The target is actin-related protein 2/3 complex subunit 5 from Lipomycetaceae.

Target sequence: MALDFRRIDIDALDPENNIEPEYLIPPSIANLPPLSVAEIQSIGQSIRGSLSRGDHFGALQAALDQPPYTSSEDIKKIHLATVLELLSTIKSSDMSRVVEKLSSEQRDTLIKYLYKGMSLPETHGISGVLLAWFEKVTEIAGLGAIVRYLSDRRTV

Starting binder sequence: SALEREKARVLAEIQDLKREREARLAAGENPGILRGFLKMQDIMERRARAYFAQELEKERRRLAAQ

Structure prediction before any mutation:
């Protein structure tokens, strides 16, 4: 993803004031390979399986628990499309209930997908759905969630 | 204070992103997408301002208790 929409000035910050997230990542995470196309497709099948069983929360956990931070942009786009399809399937009346069950890290990850999804031309027809989710998750995640989002350099 | 500097930095970043999107909208790019982004920017600005108002009030109370 281009960094132009949310990171323009953060990349210009004094390096002495930046603590790179990579310095703080446990070695096991830092050595993980990027997710492959096959792995992302397998995750997508798991999501769709959960949806077919009516398990909206389980589908969302599967979508949020493996963010493709180190994967190629093509793989990120494939996964994002699956996540956005899932978000479009969940009724607006269920959004609060689902978001309330998420962990703080899962809510932070959801914010990333929503913001990235709004940037894509193919999502124009669902911008209202994305805004509804964004309003709900930022309301529930607490006031600090936006500052955390703007400070997190990992991208989906 | 440190909180006031942090607030200024965060709000400036949100405004820079907003200005970039407004310029693209004025140039005729993807109006539906860019209007959606501007709405998200409005939400982000409101939440960030509320956050710093809360944190600055906590700081004021801590200093008054000393």
């Amino acid at each position: 993803m281009a960094l132009d929409f949310r990171r323009i000035d953060i990349d210009a910050l004094d390096p002495e004031n930046n603590i790179e997230p990579e310095y703080l990542i446990p070695p096991s995470i830092a050595n993980l390979p990027p997710l492959s196309v096959a792995e992302i497709q397998s995750i997508g099948q798991s999501i769709r399986g959960s949806l077919s069983r009516g398990d909206h929360f389980g589908a969302l956990q599967a979508a949020l628990d493996q963010p493709p931070y180190t994967s190629s942009e093509d793989i990120k786009k494939i996964h994002l499309a699956t996540v956005l399809e899932l978000l479009s399937t969940i009724k607006s009346s269920d959004m609060s209930r689902v978001v309330e069950k998420l962990s703080s890290e899962q809510r932070d990850t959801l914010i990333k997908y929503l913001y990235k999804g709004m940037s894509l031309p193919e999502t124009h027809g669902i911008s209202g759905v994305l805004l509804a989710w964004f309003e709900k998750v930022t309301e529930i995640a607490g006031l600090g969630a936006i500052v955390r989002y703007l400070s997190d350099r990992r991208t989906v | 204070s440190a909180l006031e500097r942090e607030k200024a930095r965060v709000l400036a970043e949100i405004q820079d992103l907003k200005r970039e999107r407004e310029a693209r909208l004025a140039a005729g790019e993807n109006p539906g997408i860019l209007r959606g982004f501007l709405k998200m920017q409005d939400i982000m600005e409101r939440r960030a301002r509320a956050y710093f108002a809360q944190e600055l009030e906590k700081e004021r109370r801590r200093l008054a208790a000393q």

All structures and binding outcomes described here are computed predictions, not measurements.

## Round 1: R24L, I33Y, M44I

The starting binder, our first reference, receives R24L, I33Y and M44I. Its Arg24 makes no lasting contact, Ile33 touches target Ser119, Pro121 and His124, and Met44 lies among target Tyr115, Phe134, Ile146, Tyr149 and Leu150.

Predicted affinity is lower, so the mutations are dropped. Tyr33 hydrogen-bonds to the target's Ser119 backbone but leaves His124, and Ile44 misses Tyr149. The branched isoleucine may lack reach, although its effect is not isolated.

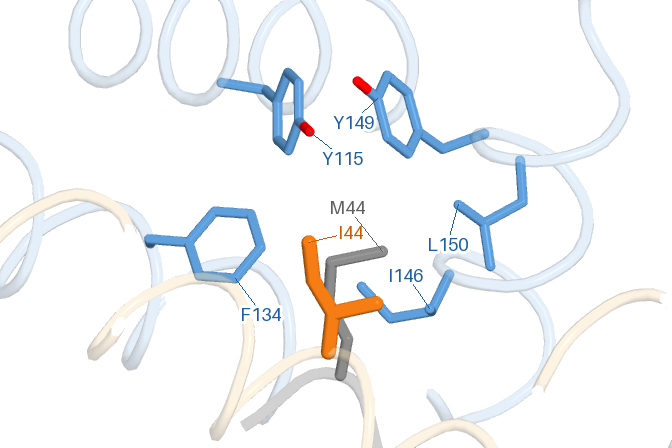
M44I, with the old side chain gray, the new one orange, and target residues including Tyr115, Phe134 and Tyr149 blue. Here and below, any dashes link polar atoms that lie close in one sampled model; the text counts only contacts that most of the models share.

## Round 2: G36R

G36R adds a long, charged side chain where glycine only grazes target Met118 and Leu131. The mutation is expected to reduce affinity and is not kept. Arg36 hydrogen-bonds to target Thr123, Ser127 and the backbone of Met118 and Leu120, but the binder shifts. Accommodating arginine may cost more than these bonds return.

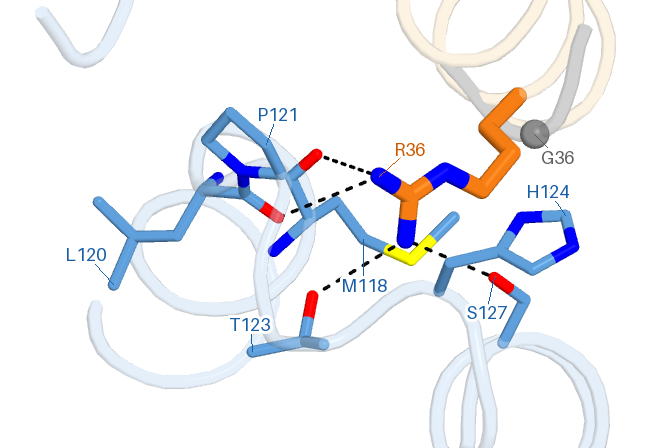
G36R beside target Met118, Leu120, Thr123 and Ser127.

## Round 3: R21A

R21A shortens a first-helix arginine that just brushes target Tyr115. Predicted affinity is much lower, and the reference stands. The variant cannot be placed reliably on the target. So slight a contact does not explain the loss; arginine's charge or its support of the binder's fold may matter.

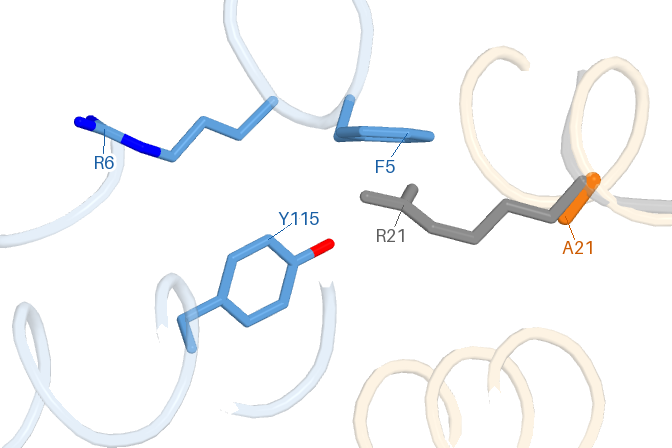
R21A laid onto the reference pose, near target Phe5, Arg6 and Tyr115.

## Round 4: L17K, I33W, M40F

This round combines L17K, I33W and M40F. Binder Leu17 skims target Tyr115, Ile33 meets Ser119, Pro121 and His124, and Met40 rests against Leu114, Tyr115, Met118 and Phe134.

The set is expected to reduce affinity and is discarded. Yet Lys17 packs against target Tyr115, Trp33 bonds to the Met118 and Leu120 backbone, and Phe40 adds Leu131. The contacts leave the decline unexplained, though the larger rings may fit less comfortably.

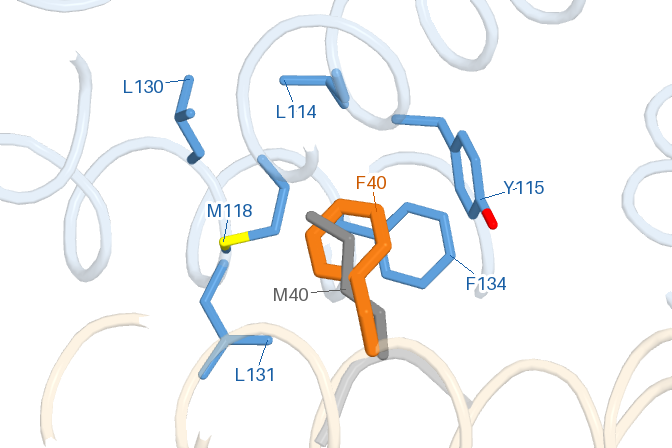
M40F among target Tyr115, Met118, Leu131 and Phe134.

## Round 5: F52A

F52A removes a binder ring that lies against target Val147. Predicted affinity falls sharply, so phenylalanine stays. No dependable binding arrangement emerges, suggesting that the ring secures this hydrophobic contact or braces the binder's helices.

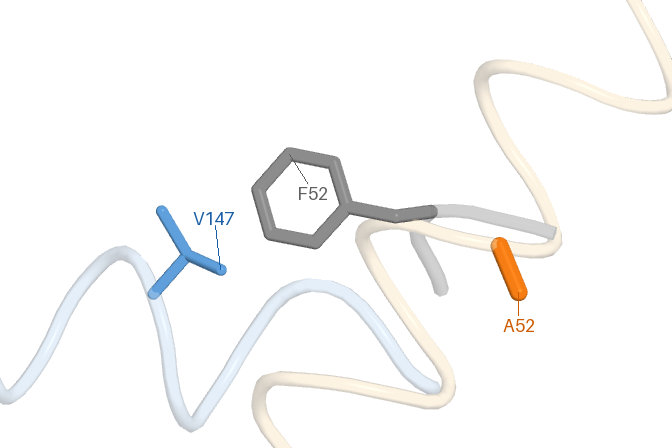
F52A laid onto the reference pose, beside target Val147.

## Round 6: G32Y, Y51T, Q54Y

G32Y, Y51T and Q54Y all alter the binder's second helix. Tyr51 covers target Leu143, Gly144 and Val147, while Gly32 and Gln54 hardly reach target His124 and Leu143, respectively.

Predicted affinity is far lower, and none is retained. Thr51 holds only Leu143, and neither new tyrosine gains a firm contact. Losing the ring at position 51 is a plausible cause, though it is not tested alone.

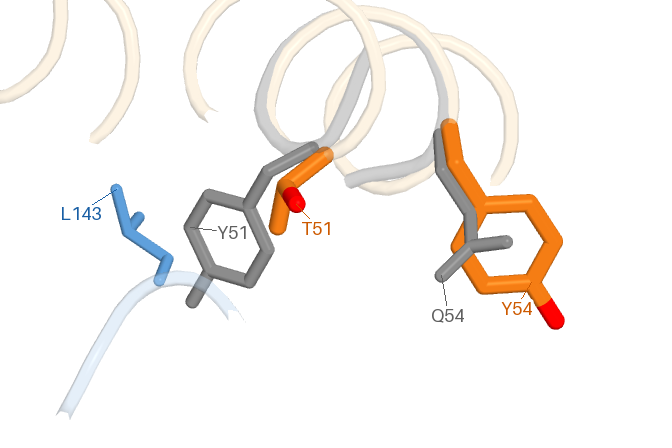
Y51T and Q54Y near target Leu143, with the old binder laid onto the new pose.

## Round 7: V10N, E13Q, R47Q

V10N, E13Q and R47Q each introduce a neutral amide. Beforehand, binder Val10 touches target Val147, binder Glu13 touches Leu150, and binder Arg47 lies against Glu139 and Ile146.

Together they are expected to enhance affinity, and all three enter the reference. Asn10 packs against target Leu150, Gln13 hydrogen-bonds to that residue's backbone, and Gln47 bonds to the backbone of target Thr138. Amides suit exposed backbone groups because they can bond without burying a charge, but no single mutation can be credited.

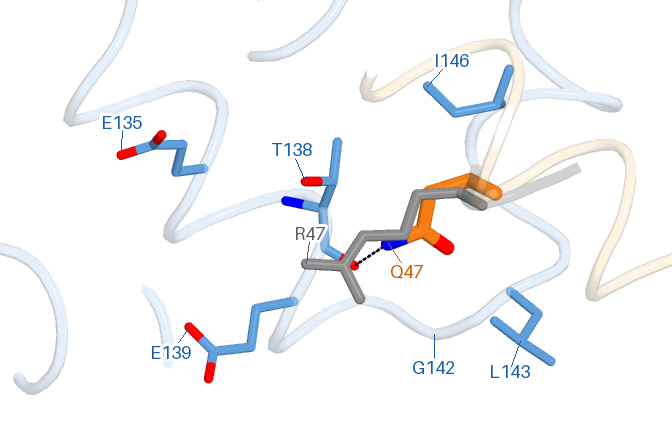
R47Q beside target Thr138, Glu139 and Ile146.

## Round 8: I33Q

I33Q puts a polar side chain where isoleucine now touches target Pro121 and His124. Predicted affinity is higher, and the mutation is carried forward. Gln33 hydrogen-bonds to target Thr123 and the backbone of Met118 and Leu120, while resting against His124 and Ser127. Its amide probably satisfies polar groups around this loop, which isoleucine cannot do.

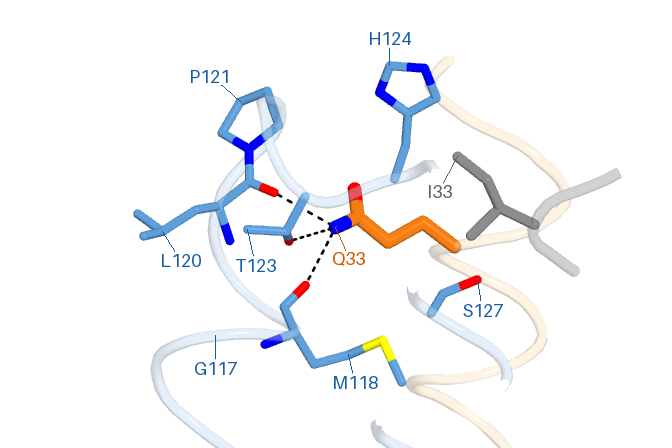
I33Q with target Met118, Leu120, Thr123, His124 and Ser127.

## Round 9: Q54I

Q54I replaces a glutamine at the fringe of target Leu143. Predicted affinity is essentially unchanged, and Gln54 stays. Isoleucine makes equally little contact, so the position seems too peripheral for added hydrophobicity to help.

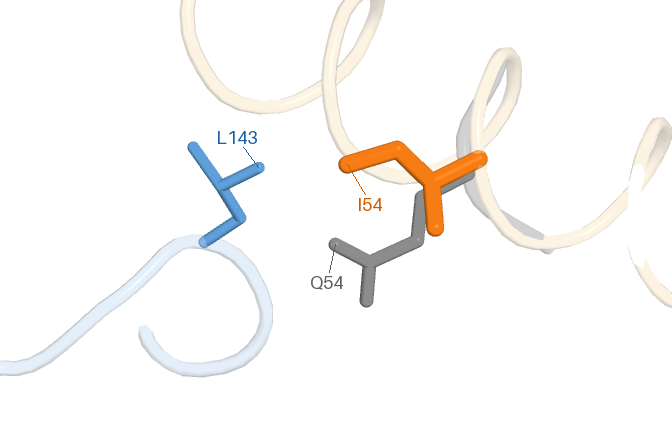
Q54I near target Leu143.

## Round 10: Q33W

Q33W exchanges the glutamine bonded to target Met118, Leu120 and Thr123 for tryptophan. This is expected to reduce affinity, so the reference keeps Gln33. Tryptophan preserves the backbone bonds but loses the Thr123 bond and the Ser127 contact. Glutamine's advantage may therefore lie in its compact amide, which both donates and accepts hydrogen bonds.

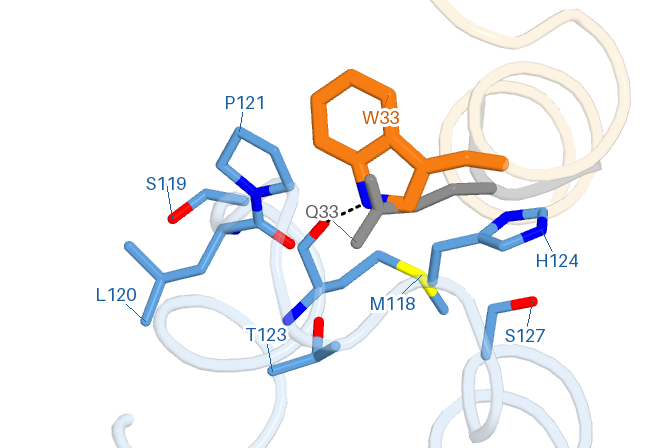
Q33W beside target Met118, Leu120, Pro121 and Thr123.

## Round 11: K39Q

K39Q removes the charge from a binder residue lying against target Leu131. Little changes in predicted affinity, and Lys39 is retained. Glutamine touches the same leucine, suggesting that this contact depends on the side chain's carbon stem more than its tip.

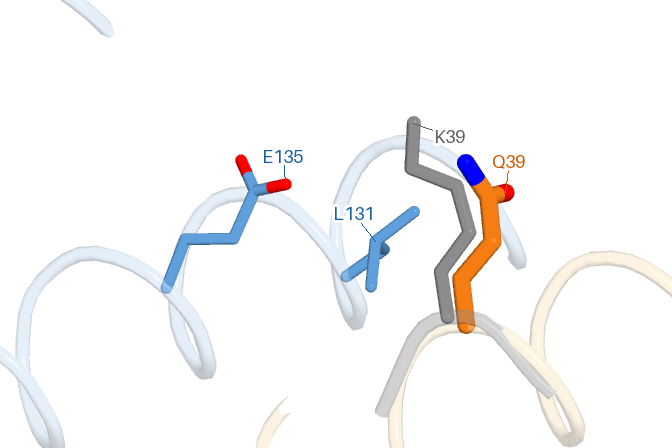
K39Q near target Leu131 and Glu135.

## Round 12: G36R

G36R is applied to the current reference, whose glycine still only grazes target Met118 and Leu131. This time predicted affinity is higher, and Arg36 is adopted. It lies along target Met118, Ser127, Gly128 and Leu131 and hydrogen-bonds to Ser127.

In round 2, arginine bonded to groups that Gln33 now occupies. Glutamine may steer it toward a more suitable site, illustrating how a mutation's effect can depend on its neighbors.

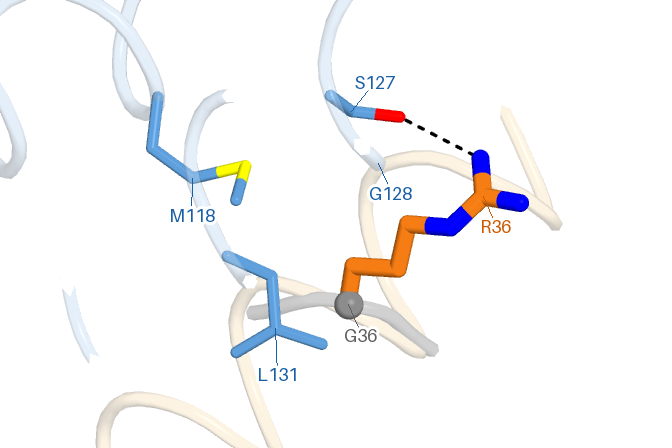
G36R with target Met118, Ser127, Gly128 and Leu131.

## Round 13: M44W

M44W enlarges the binder residue surrounded by target Tyr115, Phe134, Ile146, Tyr149 and Leu150. A large drop in predicted affinity rules it out. Tryptophan touches the same residues, but binder Gln13, Leu17 and Ile43 lose contact with target Leu13, Ile10 and Thr138, respectively. The rigid ring may wedge the surfaces apart where flexible methionine fits.

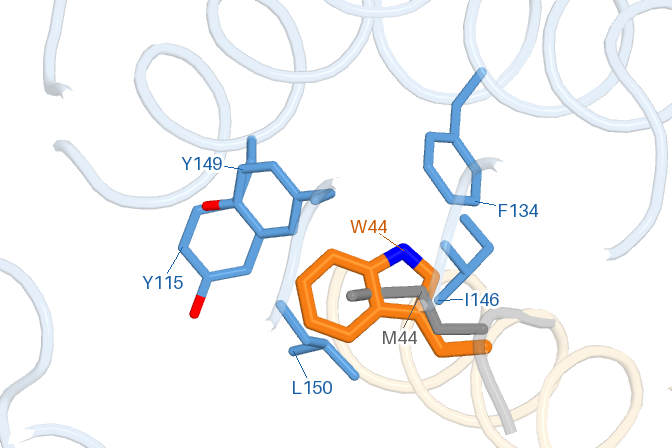
M44W among target Tyr115, Phe134, Ile146, Tyr149 and Leu150.

## Round 14: I43L

I43L moves the branch point of a side chain touching target Phe134 and Thr138. Predicted affinity holds about level, and Ile43 remains. Leucine keeps Phe134 and trades Thr138 for Glu135, so either aliphatic shape appears adequate.

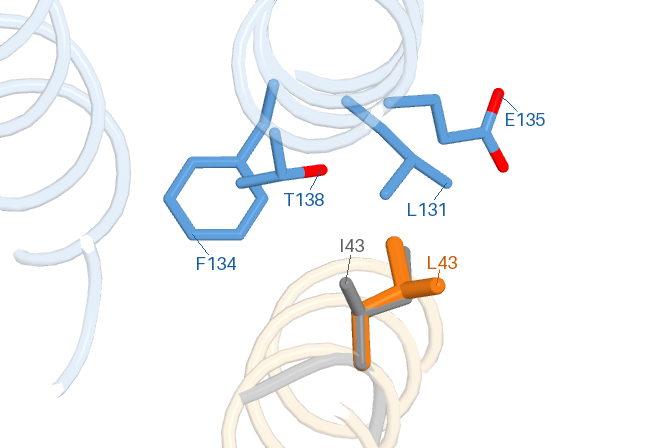
I43L beside target Phe134, Glu135 and Thr138.

## Round 15: R36S

R36S shortens the residue spanning target Met118, Ser127, Gly128 and Leu131. The mutation is expected to leave affinity much the same, and Arg36 stays. Serine still packs against Met118 and Ser127, which suggests that arginine's charge and hydrogen bond are dispensable.

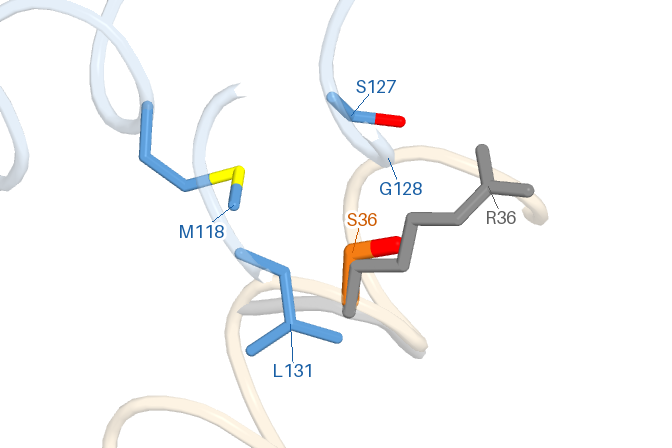
R36S near target Met118, Ser127, Gly128 and Leu131.

## Round 16: E6I, R19W, N30W

E6I, R19W and N30W make three polar binder positions hydrophobic. Glu6 lightly touches target Val147, Arg19 has no stable target partner, and Asn30, in the binder's loop, skims target Pro121 and His124.

Predicted affinity is much lower, and the set is rejected. The variant has no reliable placement, so contacts cannot identify a cause. The original residues may help maintain the binder's helix and turn.

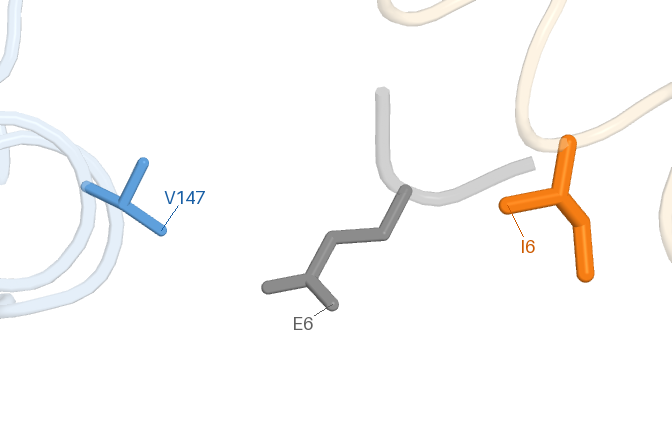
E6I laid onto the reference pose, near target Val147.

## Round 17: N30D, Q33I, Q41L

N30D, Q33I and Q41L replace three binder amides. Asn30 borders target Pro121 and His124, Gln33 bonds to Met118, Leu120 and Thr123, and Gln41 bonds to Tyr115.

The combination is expected to reduce affinity greatly and is dropped. The binder sits differently, with Ile33 against target Gly128 and neither Asp30 nor Leu41 steadily engaged. The lost hydrogen bonds probably help orient the helix, although their separate contributions are unresolved.

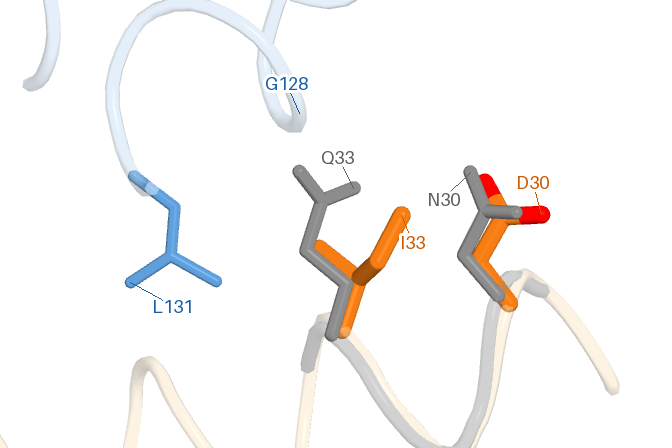
Q33I and N30D with target Gly128 and Leu131, the old binder laid onto the new pose.

## Round 18: F52L

F52L substitutes an aliphatic side chain for the ring touching target Val147. Predicted affinity is far lower, and Phe52 is kept. As with alanine, no trustworthy bound arrangement appears. Hydrophobicity alone seems insufficient, pointing to a need for the ring's size or flat shape.

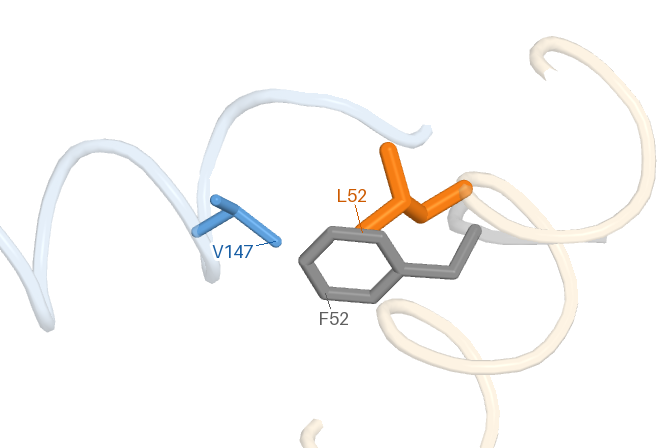
F52L laid onto the reference pose, beside target Val147.

## Round 19: Q47R

Q47R restores arginine where glutamine bonds to the target's Thr138 backbone and touches Ile146. Predicted affinity is similar, so Gln47 remains. Arginine keeps both interactions and adds a bond to the target's Ala141 backbone. This tolerance hints that the gain in round 7 owes more to V10N or E13Q, though the surrounding sequence has since changed.

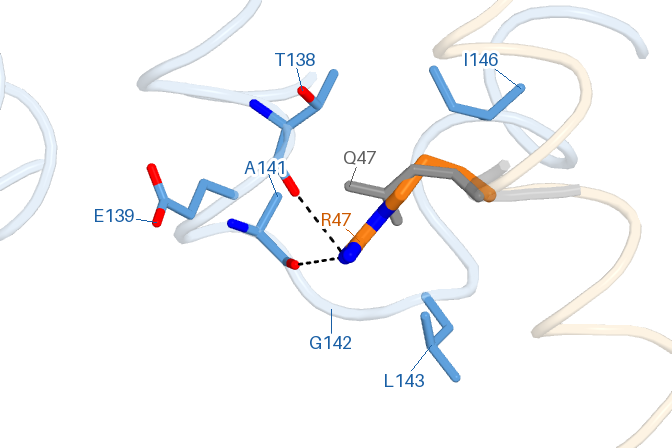
Q47R with target Thr138, Ala141 and Ile146.

## What the predictions favor

The best design carries V10N, E13Q, I33Q, G36R and R47Q, and its predicted affinity is much higher than that of the starting binder.

Final binder sequence: SALEREKARNLAQIQDLKREREARLAAGENPGQLRRFLKMQDIMERQARAYFAQELEKERRRLAAQ

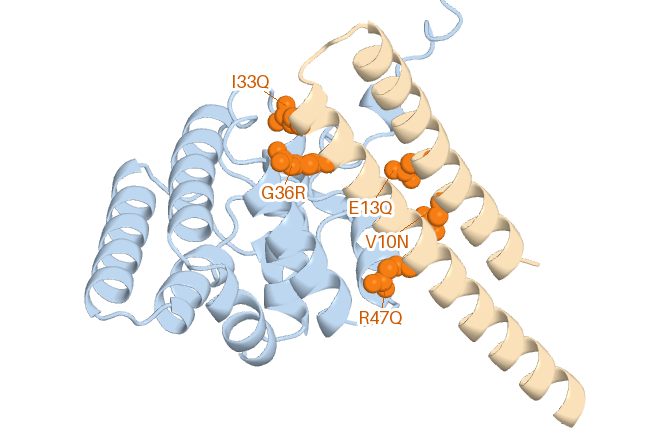
The final complex, with the target pale blue, the binder pale orange and side chains that differ from the start as orange spheres.

The predictions favor a hydrophobic face on the binder's second helix. Phe37, Met40, Ile43 and Met44 cover the target surface around Tyr115, Met118, Phe134 and Ile146, with flexible methionine preferred at 44. Aromatic residues cover target Val147: Phe52 and, on less direct evidence, Tyr51.

Polar contacts surround this core. Glutamine is favored at binder position 33, facing the target's Thr123 loop, and Gln41 bonds to target Tyr115. With Gln33 present, either arginine or serine serves at 36. On the first helix, the amides at 10 and 13 are worth retaining, as is Arg21, which forms a salt bridge with target Asp14 in the final model. Binder positions 39, 43, 47 and 54 tolerate the single substitutions tried.

The changes to avoid are tryptophan at 33 or 44, smaller side chains at 52, alanine at 21, and replacing several polar residues with hydrophobic ones at once.